Nanobody mutations against a UPF0033 domain-containing protein

The starting design was a 125-residue nanobody that sat against the helices and adjoining loops of its target, a UPF0033 domain-containing protein, mainly through CDR2 and CDR3. All structures and binding outcomes here are computed predictions, with no affinity measurements behind them. Numbering is sequential along each chain, not by an antibody scheme.

Target sequence: MSDFKVAPDGLEVAAVLDAKGLSCPMPLLRTKKEIGKLKSGEILQVDGTDPGSRNDIPGWCERAGHEYLGEKEESGYISFFIKKG

Starting nanobody: EVQLVESGGGLVQPGGSLRLSCAASGVISGNYSMGWFRQAPGKGREFVATHTSLFGRDRTNYADSVKGRFTISRDNAGNSVYLQMNSLRAEDTAVYYCLFIGVRVSPYEEDPEYWGQGTQVTVSS

In CDR2, Phe55 lay against target Leu28, Gly59, Trp60 and Arg63, and Arg59 formed a salt bridge with target Asp56. In CDR3, Ile101 and Val103 covered target Pro25 and Leu29, while Asp111 and several backbone groups engaged target Lys32. Each step was made on, and compared with, the best design so far, called the parent sequence.

The first step was Thr50Phe + Arg59Tyr: no predicted change in binding. In CDR2, Thr50 had only grazed target Cys24, whereas Phe50 rested on target Pro25. Tyr59 kept arginine's contact with target Cys24, lost target Gly52 and replaced the salt bridge to target Asp56 with a hydrogen bond. Added nonpolar contact may have offset a weaker polar one. Neither mutation was kept.

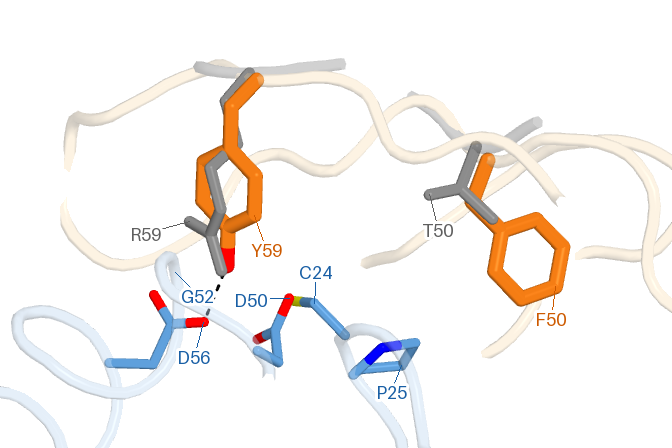
Thr50Phe + Arg59Tyr, with old side chains in gray, new ones in orange and target Cys24, Pro25, Asp50, Gly52 and Asp56 in blue. Dashes in these pictures mark polar contacts in a single prediction; the discussion ignores those that don't recur across predictions.

When Phe55Trp was modeled, the complex with the target was stabilized. Like phenylalanine, the tryptophan lay against target Gly59, Trp60 and Arg63. It lost target Leu28 in this model but met target Asp56 and hydrogen-bonded to its backbone. Indole offers a broader face and an NH donor that a phenyl ring lacks, which probably explains the gain. Trp55 entered the parent sequence.

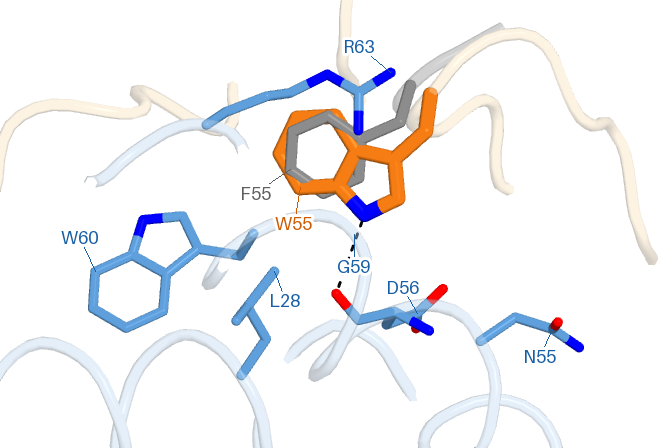
Phe55Trp with target Leu28, Asp56, Gly59, Trp60 and Arg63.

Given Pro107Glu, the binder was predicted to bind the target far better. The CDR3 proline had only brushed target Lys32. Glutamate lay along target Lys32, Ile35 and Gly36 and hydrogen-bonded to target His66. The binder's Tyr108 gained a hydrogen bond to target Lys84, although its Val103 left target Pro25. An acid plausibly suits this lysine-flanked surface, and removing proline may have let the loop settle. Glu107 was carried forward.

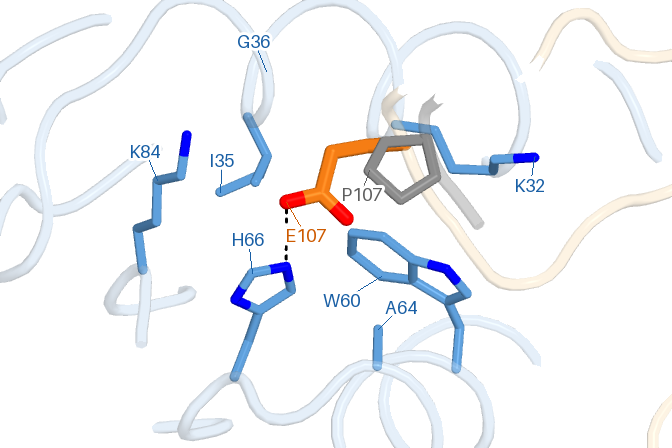
Pro107Glu with target Lys32, Ile35, Gly36, His66 and Lys84.

Edited by Val105Ile + Ser106Asp, the binder was expected to bind just as strongly as before. In CDR3, Ile105 reproduced valine's backbone hydrogen bond to target Trp60 and its contacts with target Arg63 and Ala64. Asp106, like serine, hardly reached target Lys32. Contact with target Gly36 passed from the binder's Glu107 to its Tyr108. With little net difference, the parent sequence stood.

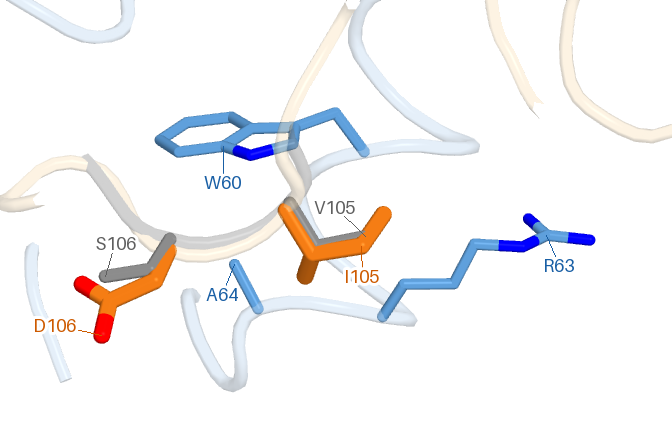
Val105Ile from the double mutant, with target Trp60, Arg63 and Ala64.

Against the target, the Arg57Thr form was predicted to perform on a par with the parent sequence. Arg57, in CDR2, had touched target Asn55 and formed a salt bridge with target Asp56, while threonine made no lasting contact. The binder's Arg59 also lost a salt bridge to target Asp50. These charge pairs apparently added little, and the mutation was not kept.

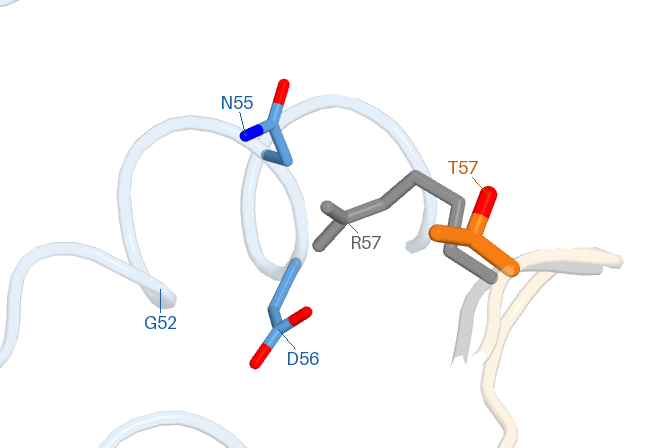
Arg57Thr with target Gly52, Asn55 and Asp56.

Carrying Trp55Ser + Asp111Glu, the binder was severely impaired in predicted binding, and could not be placed reliably on the target. Serine removed the ring that had covered target Gly59, Trp60 and Arg63. Glutamate lengthened the CDR3 acid that had touched target Leu29 and paired with target Lys32. Losing the ring seems the more drastic change, but the two effects could not be separated. Both mutations were discarded.

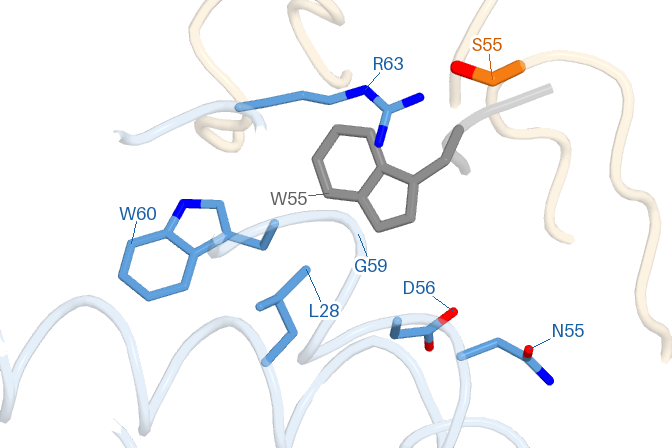
Trp55Ser, with the variant laid onto the earlier design's pose, beside target Leu28, Asp56, Gly59, Trp60 and Arg63.

Next came Arg57Gly + Val103Thr: a far worse binder by prediction. Gly57 gave up arginine's contacts with target Asn55 and Asp56, and the binder's Leu54 and Trp55 lost their packing against that aspartate. Thr103 still met target Leu29. Since threonine had been tolerated at 57, losing arginine was an unlikely sole cause. Glycine may have loosened CDR2, or the new hydroxyl may have sat poorly against leucine. The pair was dropped.

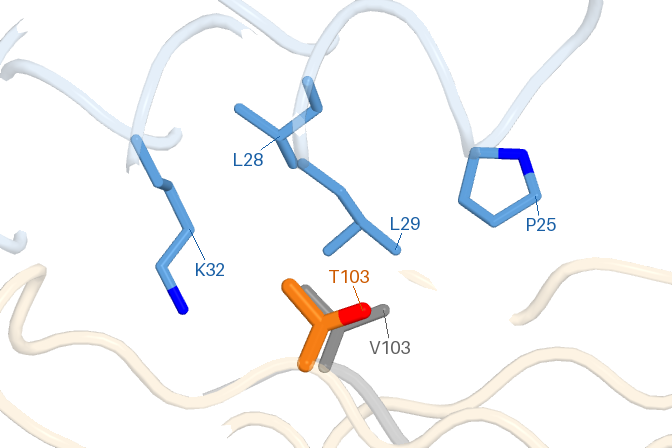
Val103Thr from the double mutant, with target Pro25, Leu28, Leu29 and Lys32.

When Glu107Lys was modeled, the complex was strongly destabilized. Glutamate's contacts with target Lys32, Ile35, Gly36 and His66 disappeared, and the new positive charge sat close to target Lys84. The binder's Tyr108 lost its hydrogen bond to that lysine, though its Val103 regained target Pro25. Charge repulsion probably displaced this part of CDR3. Glu107 stayed.

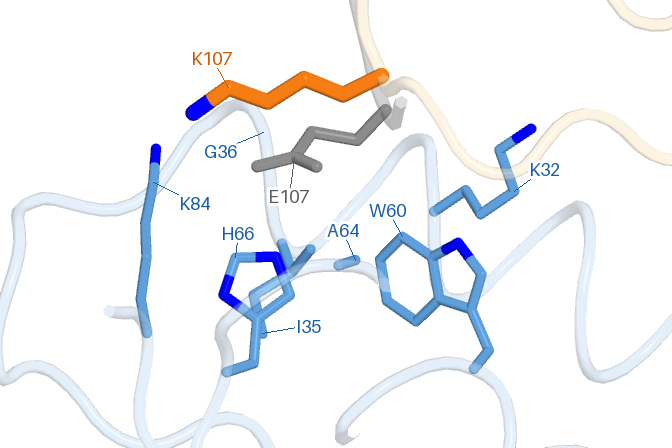
Glu107Lys with target Lys32, Ile35, Gly36, His66 and Lys84.

Given Thr52Val + Val105Ile, the binder was predicted to bind the target better. Val52, in CDR2, met target Cys24 as threonine had, with a methyl replacing the hydroxyl. Ile105 retained valine's contacts with target Trp60, Arg63 and Ala64, and the binder's Tyr108 picked up target Gly36. Extra hydrophobic surface may have helped at either site, but neither mutation was tested alone. Both joined the parent sequence.

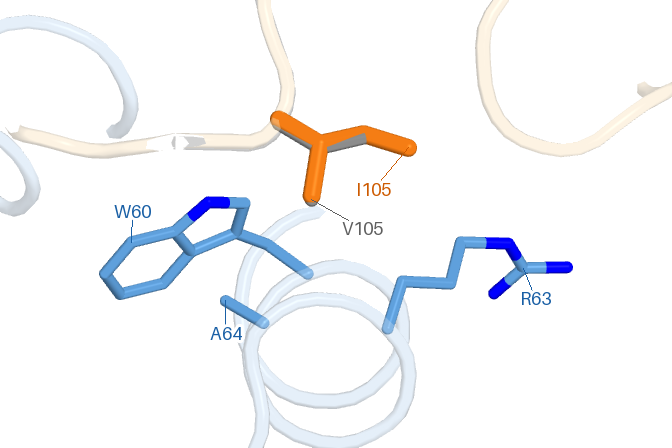
Val105Ile from the double mutant, with target Trp60, Arg63 and Ala64.

Edited by Ser53Arg, the binder was expected to bind about as strongly as the parent sequence. Neither side chain at this CDR2 position made steady contact with the target, so the added charge presumably found no partner. Serine was retained.

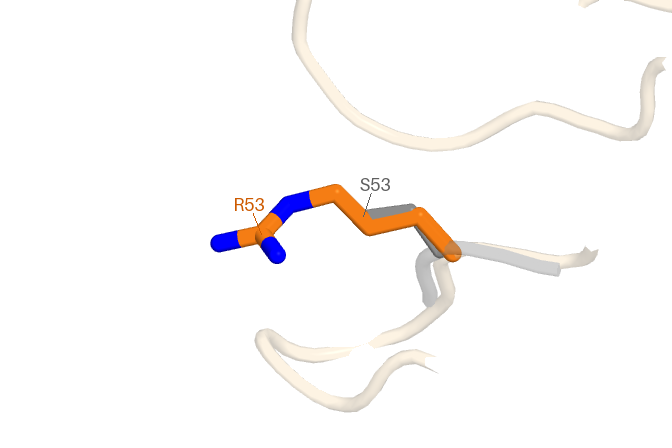
Ser53Arg, with no target residue close enough to be drawn.

The Ile105Glu form was predicted to perform worse than the parent sequence. Glutamate kept the backbone hydrogen bond to target Trp60 and formed a salt bridge with target Arg63, but lost target Ala64. The binder's Tyr108 also left target Gly36. The new charge pair apparently did not repay the lost nonpolar contact, and isoleucine stayed.

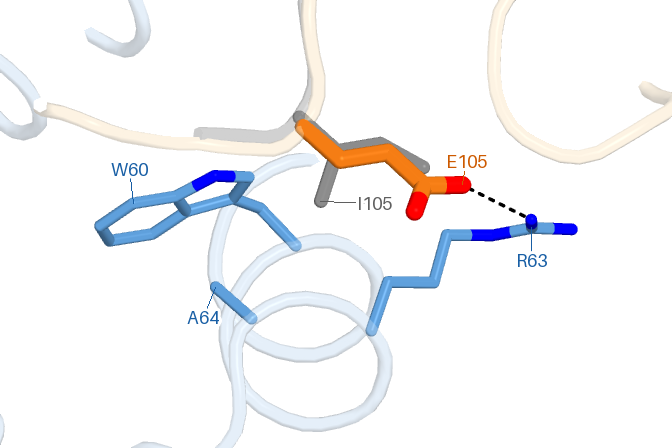
Ile105Glu with target Trp60, Arg63 and Ala64.

Carrying Val103Leu + Ser106Gln, the binder was impaired in predicted binding. Leu103 reached target Pro25 as well as Leu29, and Gln106 skimmed target Arg63 and Ala64 as well as Lys32. However, the binder's Trp55 lost target Leu28, which it touched in this parent sequence, and its Glu107 lost target Gly36 and Trp60. Either larger side chain may have nudged these residues out of place. Neither was adopted.

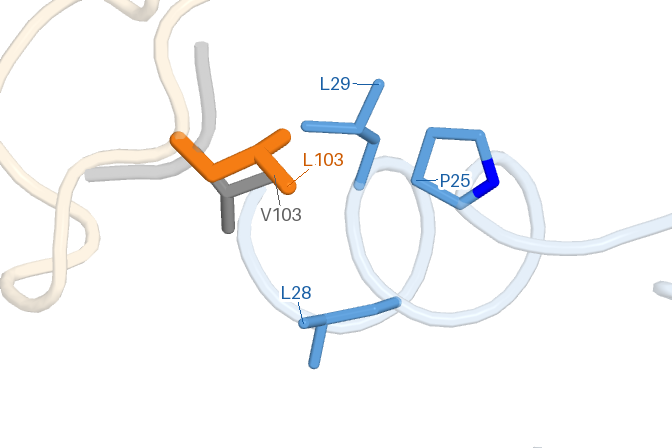
Val103Leu from the double mutant, with target Pro25, Leu28 and Leu29.

Then came Arg59Leu: a worse binder in the model. Leucine kept the contact with target Cys24 but lost target Gly52 and the salt bridge to target Asp56, while the binder's Arg57 picked up target Asn55. The earlier Tyr59, tolerated alongside Phe50, had still hydrogen-bonded to that aspartate, suggesting that the position needs a polar partner for it. Arg59 remained.

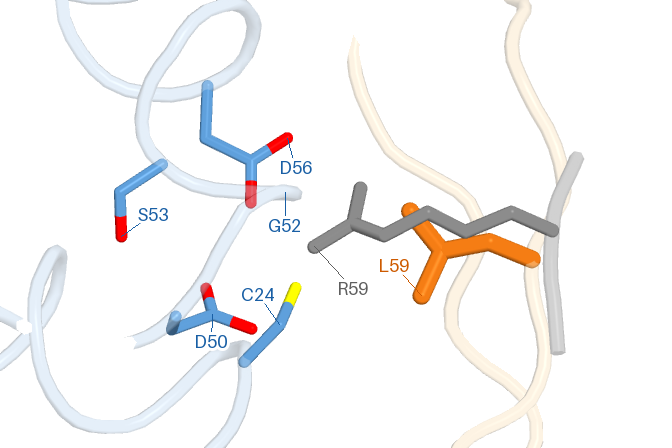
Arg59Leu with target Cys24, Asp50, Gly52 and Asp56.

When Arg57Thr was modeled on the updated parent sequence, the complex was essentially unaffected. Here neither arginine nor threonine held a steady contact with the target, so there was apparently little to lose. The mutation was not kept.

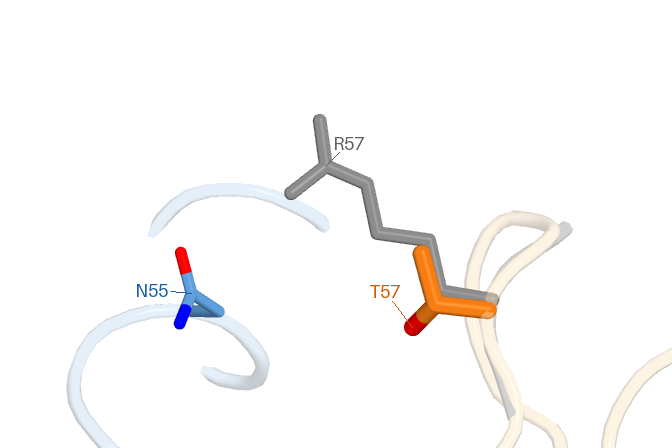
Arg57Thr with target Asn55.

Given Ser106Val, the binder was predicted to bind the target worse. Valine, like serine, only grazed target Lys32, but the binder's Glu107 and Tyr108 both lost target Gly36. A branched, nonpolar residue may have altered the shape of CDR3, which would fit the earlier tolerance of small, polar aspartate alongside Ile105. Ser106 stayed.

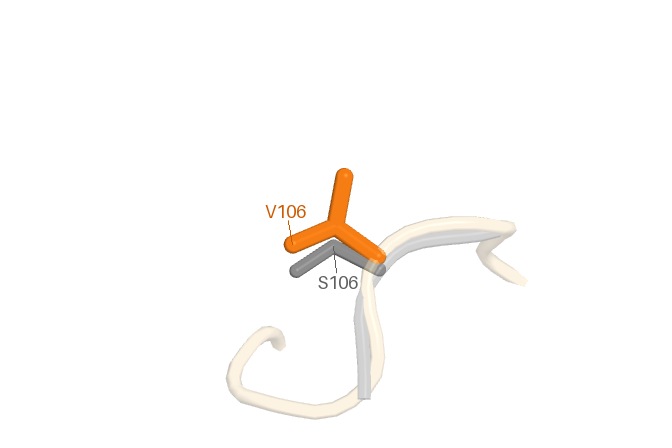
Ser106Val, with no target residue near enough to be shown.

Edited by Trp55Ser + Asp111Asn, the binder was expected to bind far less strongly, and no dependable bound arrangement emerged. Serine could not cover the tryptophan's site across target Leu28, Gly59, Trp60 and Arg63, and neutral asparagine could not form a salt bridge with target Lys32. Ser55 was common to both variants that could not be placed, which casts suspicion on it without isolating it. The pair was discarded.

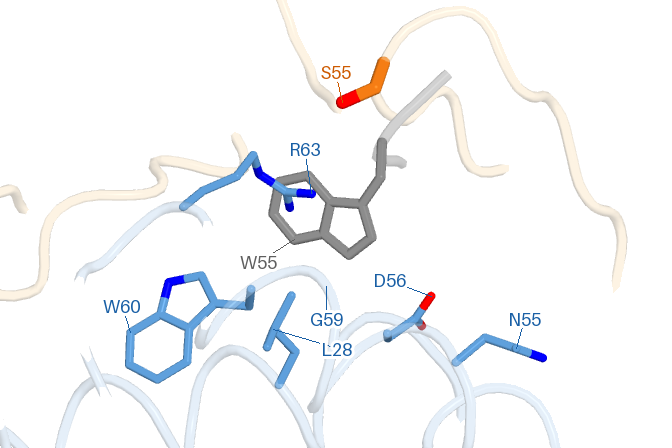
Trp55Ser from the double mutant, with target Leu28, Asp56, Gly59, Trp60 and Arg63.

The Trp55Val + Arg57Ser form was predicted to perform far worse than the parent sequence. Val55 still touched target Gly59 and Trp60, but lost target Leu28, Arg63 and the hydrogen bond to the target Asp56 backbone. The binder's Arg59 also left target Cys24. Position 57 had no steady contact before or after, so the missing ring is the likelier cause, though it was not tested alone. Neither mutation was kept.

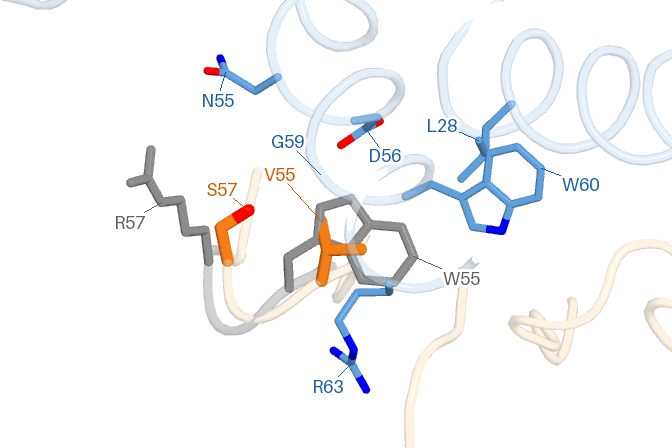
Trp55Val + Arg57Ser with target Leu28, Asn55, Asp56, Gly59, Trp60 and Arg63.

Carrying Arg57His, the binder was essentially unchanged in predicted binding. Histidine, like the arginine it replaced, made no persistent contact, consistent with a position at the edge of the interface. The parent sequence stood.

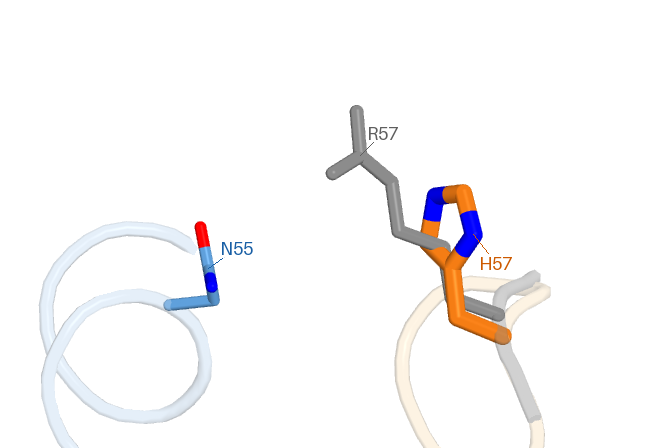
Arg57His with target Asn55.

Glu107Lys was then made on the current parent sequence: a far worse predicted binder. Glutamate's contacts with target Lys32, Ile35, Gly36, Trp60 and His66 gave way to a like charge beside target Lys84. The binder's Tyr108 lost target Gly36 and Lys84, while its Val103 regained target Pro25. The repeated result supports repulsion as the cause, and Glu107 was retained.

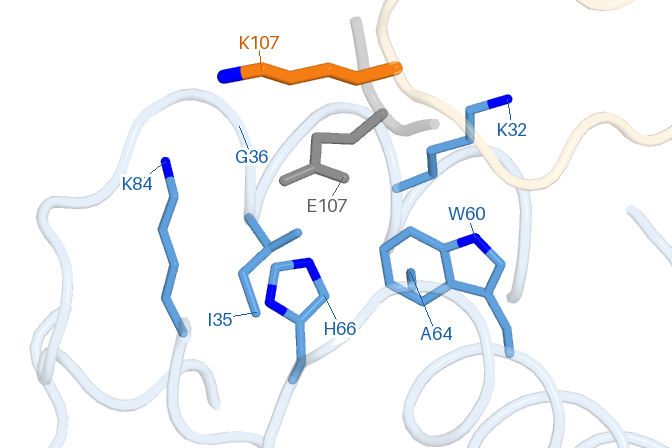
Glu107Lys with target Lys32, Ile35, Gly36, Trp60, His66 and Lys84.

The best design overall carried Thr52Val + Phe55Trp + Val105Ile + Pro107Glu. It was predicted to bind far better than the starting design, with a confidently modeled interface.

Final nanobody: EVQLVESGGGLVQPGGSLRLSCAASGVISGNYSMGWFRQAPGKGREFVATHVSLWGRDRTNYADSVKGRFTISRDNAGNSVYLQMNSLRAEDTAVYYCLFIGVRISEYEEDPEYWGQGTQVTVSS

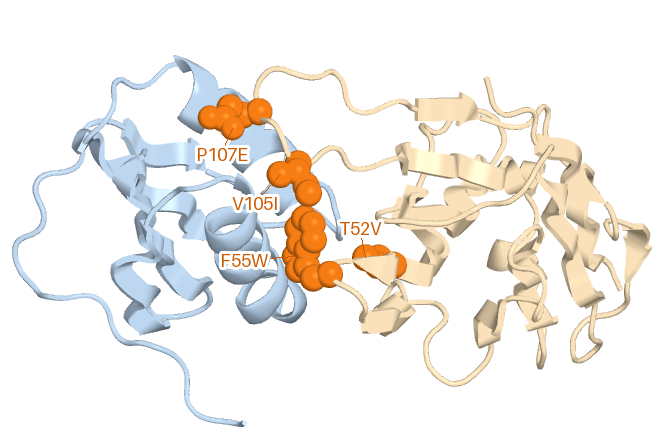
The final complex, with the target in pale blue, the binder in pale orange and the side chains that differ from the start as orange spheres.

For this target, the predictions favor a binder anchored at positions 55 and 107. Position 55 does best with tryptophan, spread over target Leu28, Gly59, Trp60 and Arg63 and hydrogen-bonded to the target Asp56 backbone. Position 107 does best with glutamate, which reaches target Lys32 and His66 while the binder's Tyr108 bonds to target Lys84. Around them, the models favor arginine or possibly another hydrogen-bond donor at 59 for target Asp56, modest hydrophobic residues at 52, 103 and 105, and a small polar residue at 106. Asp111 pairs with target Lys32 and is prudent to keep, though it was never changed alone.

The predictions argue against lysine at 107, glutamate at 105, leucine at 59 and valine at 106. Small residues at 55, Gly57 with Thr103, and Leu103 with Gln106 also fared poorly, though only in double mutants. Positions 53 and 57 tolerated the single substitutions tried, with no predicted gain.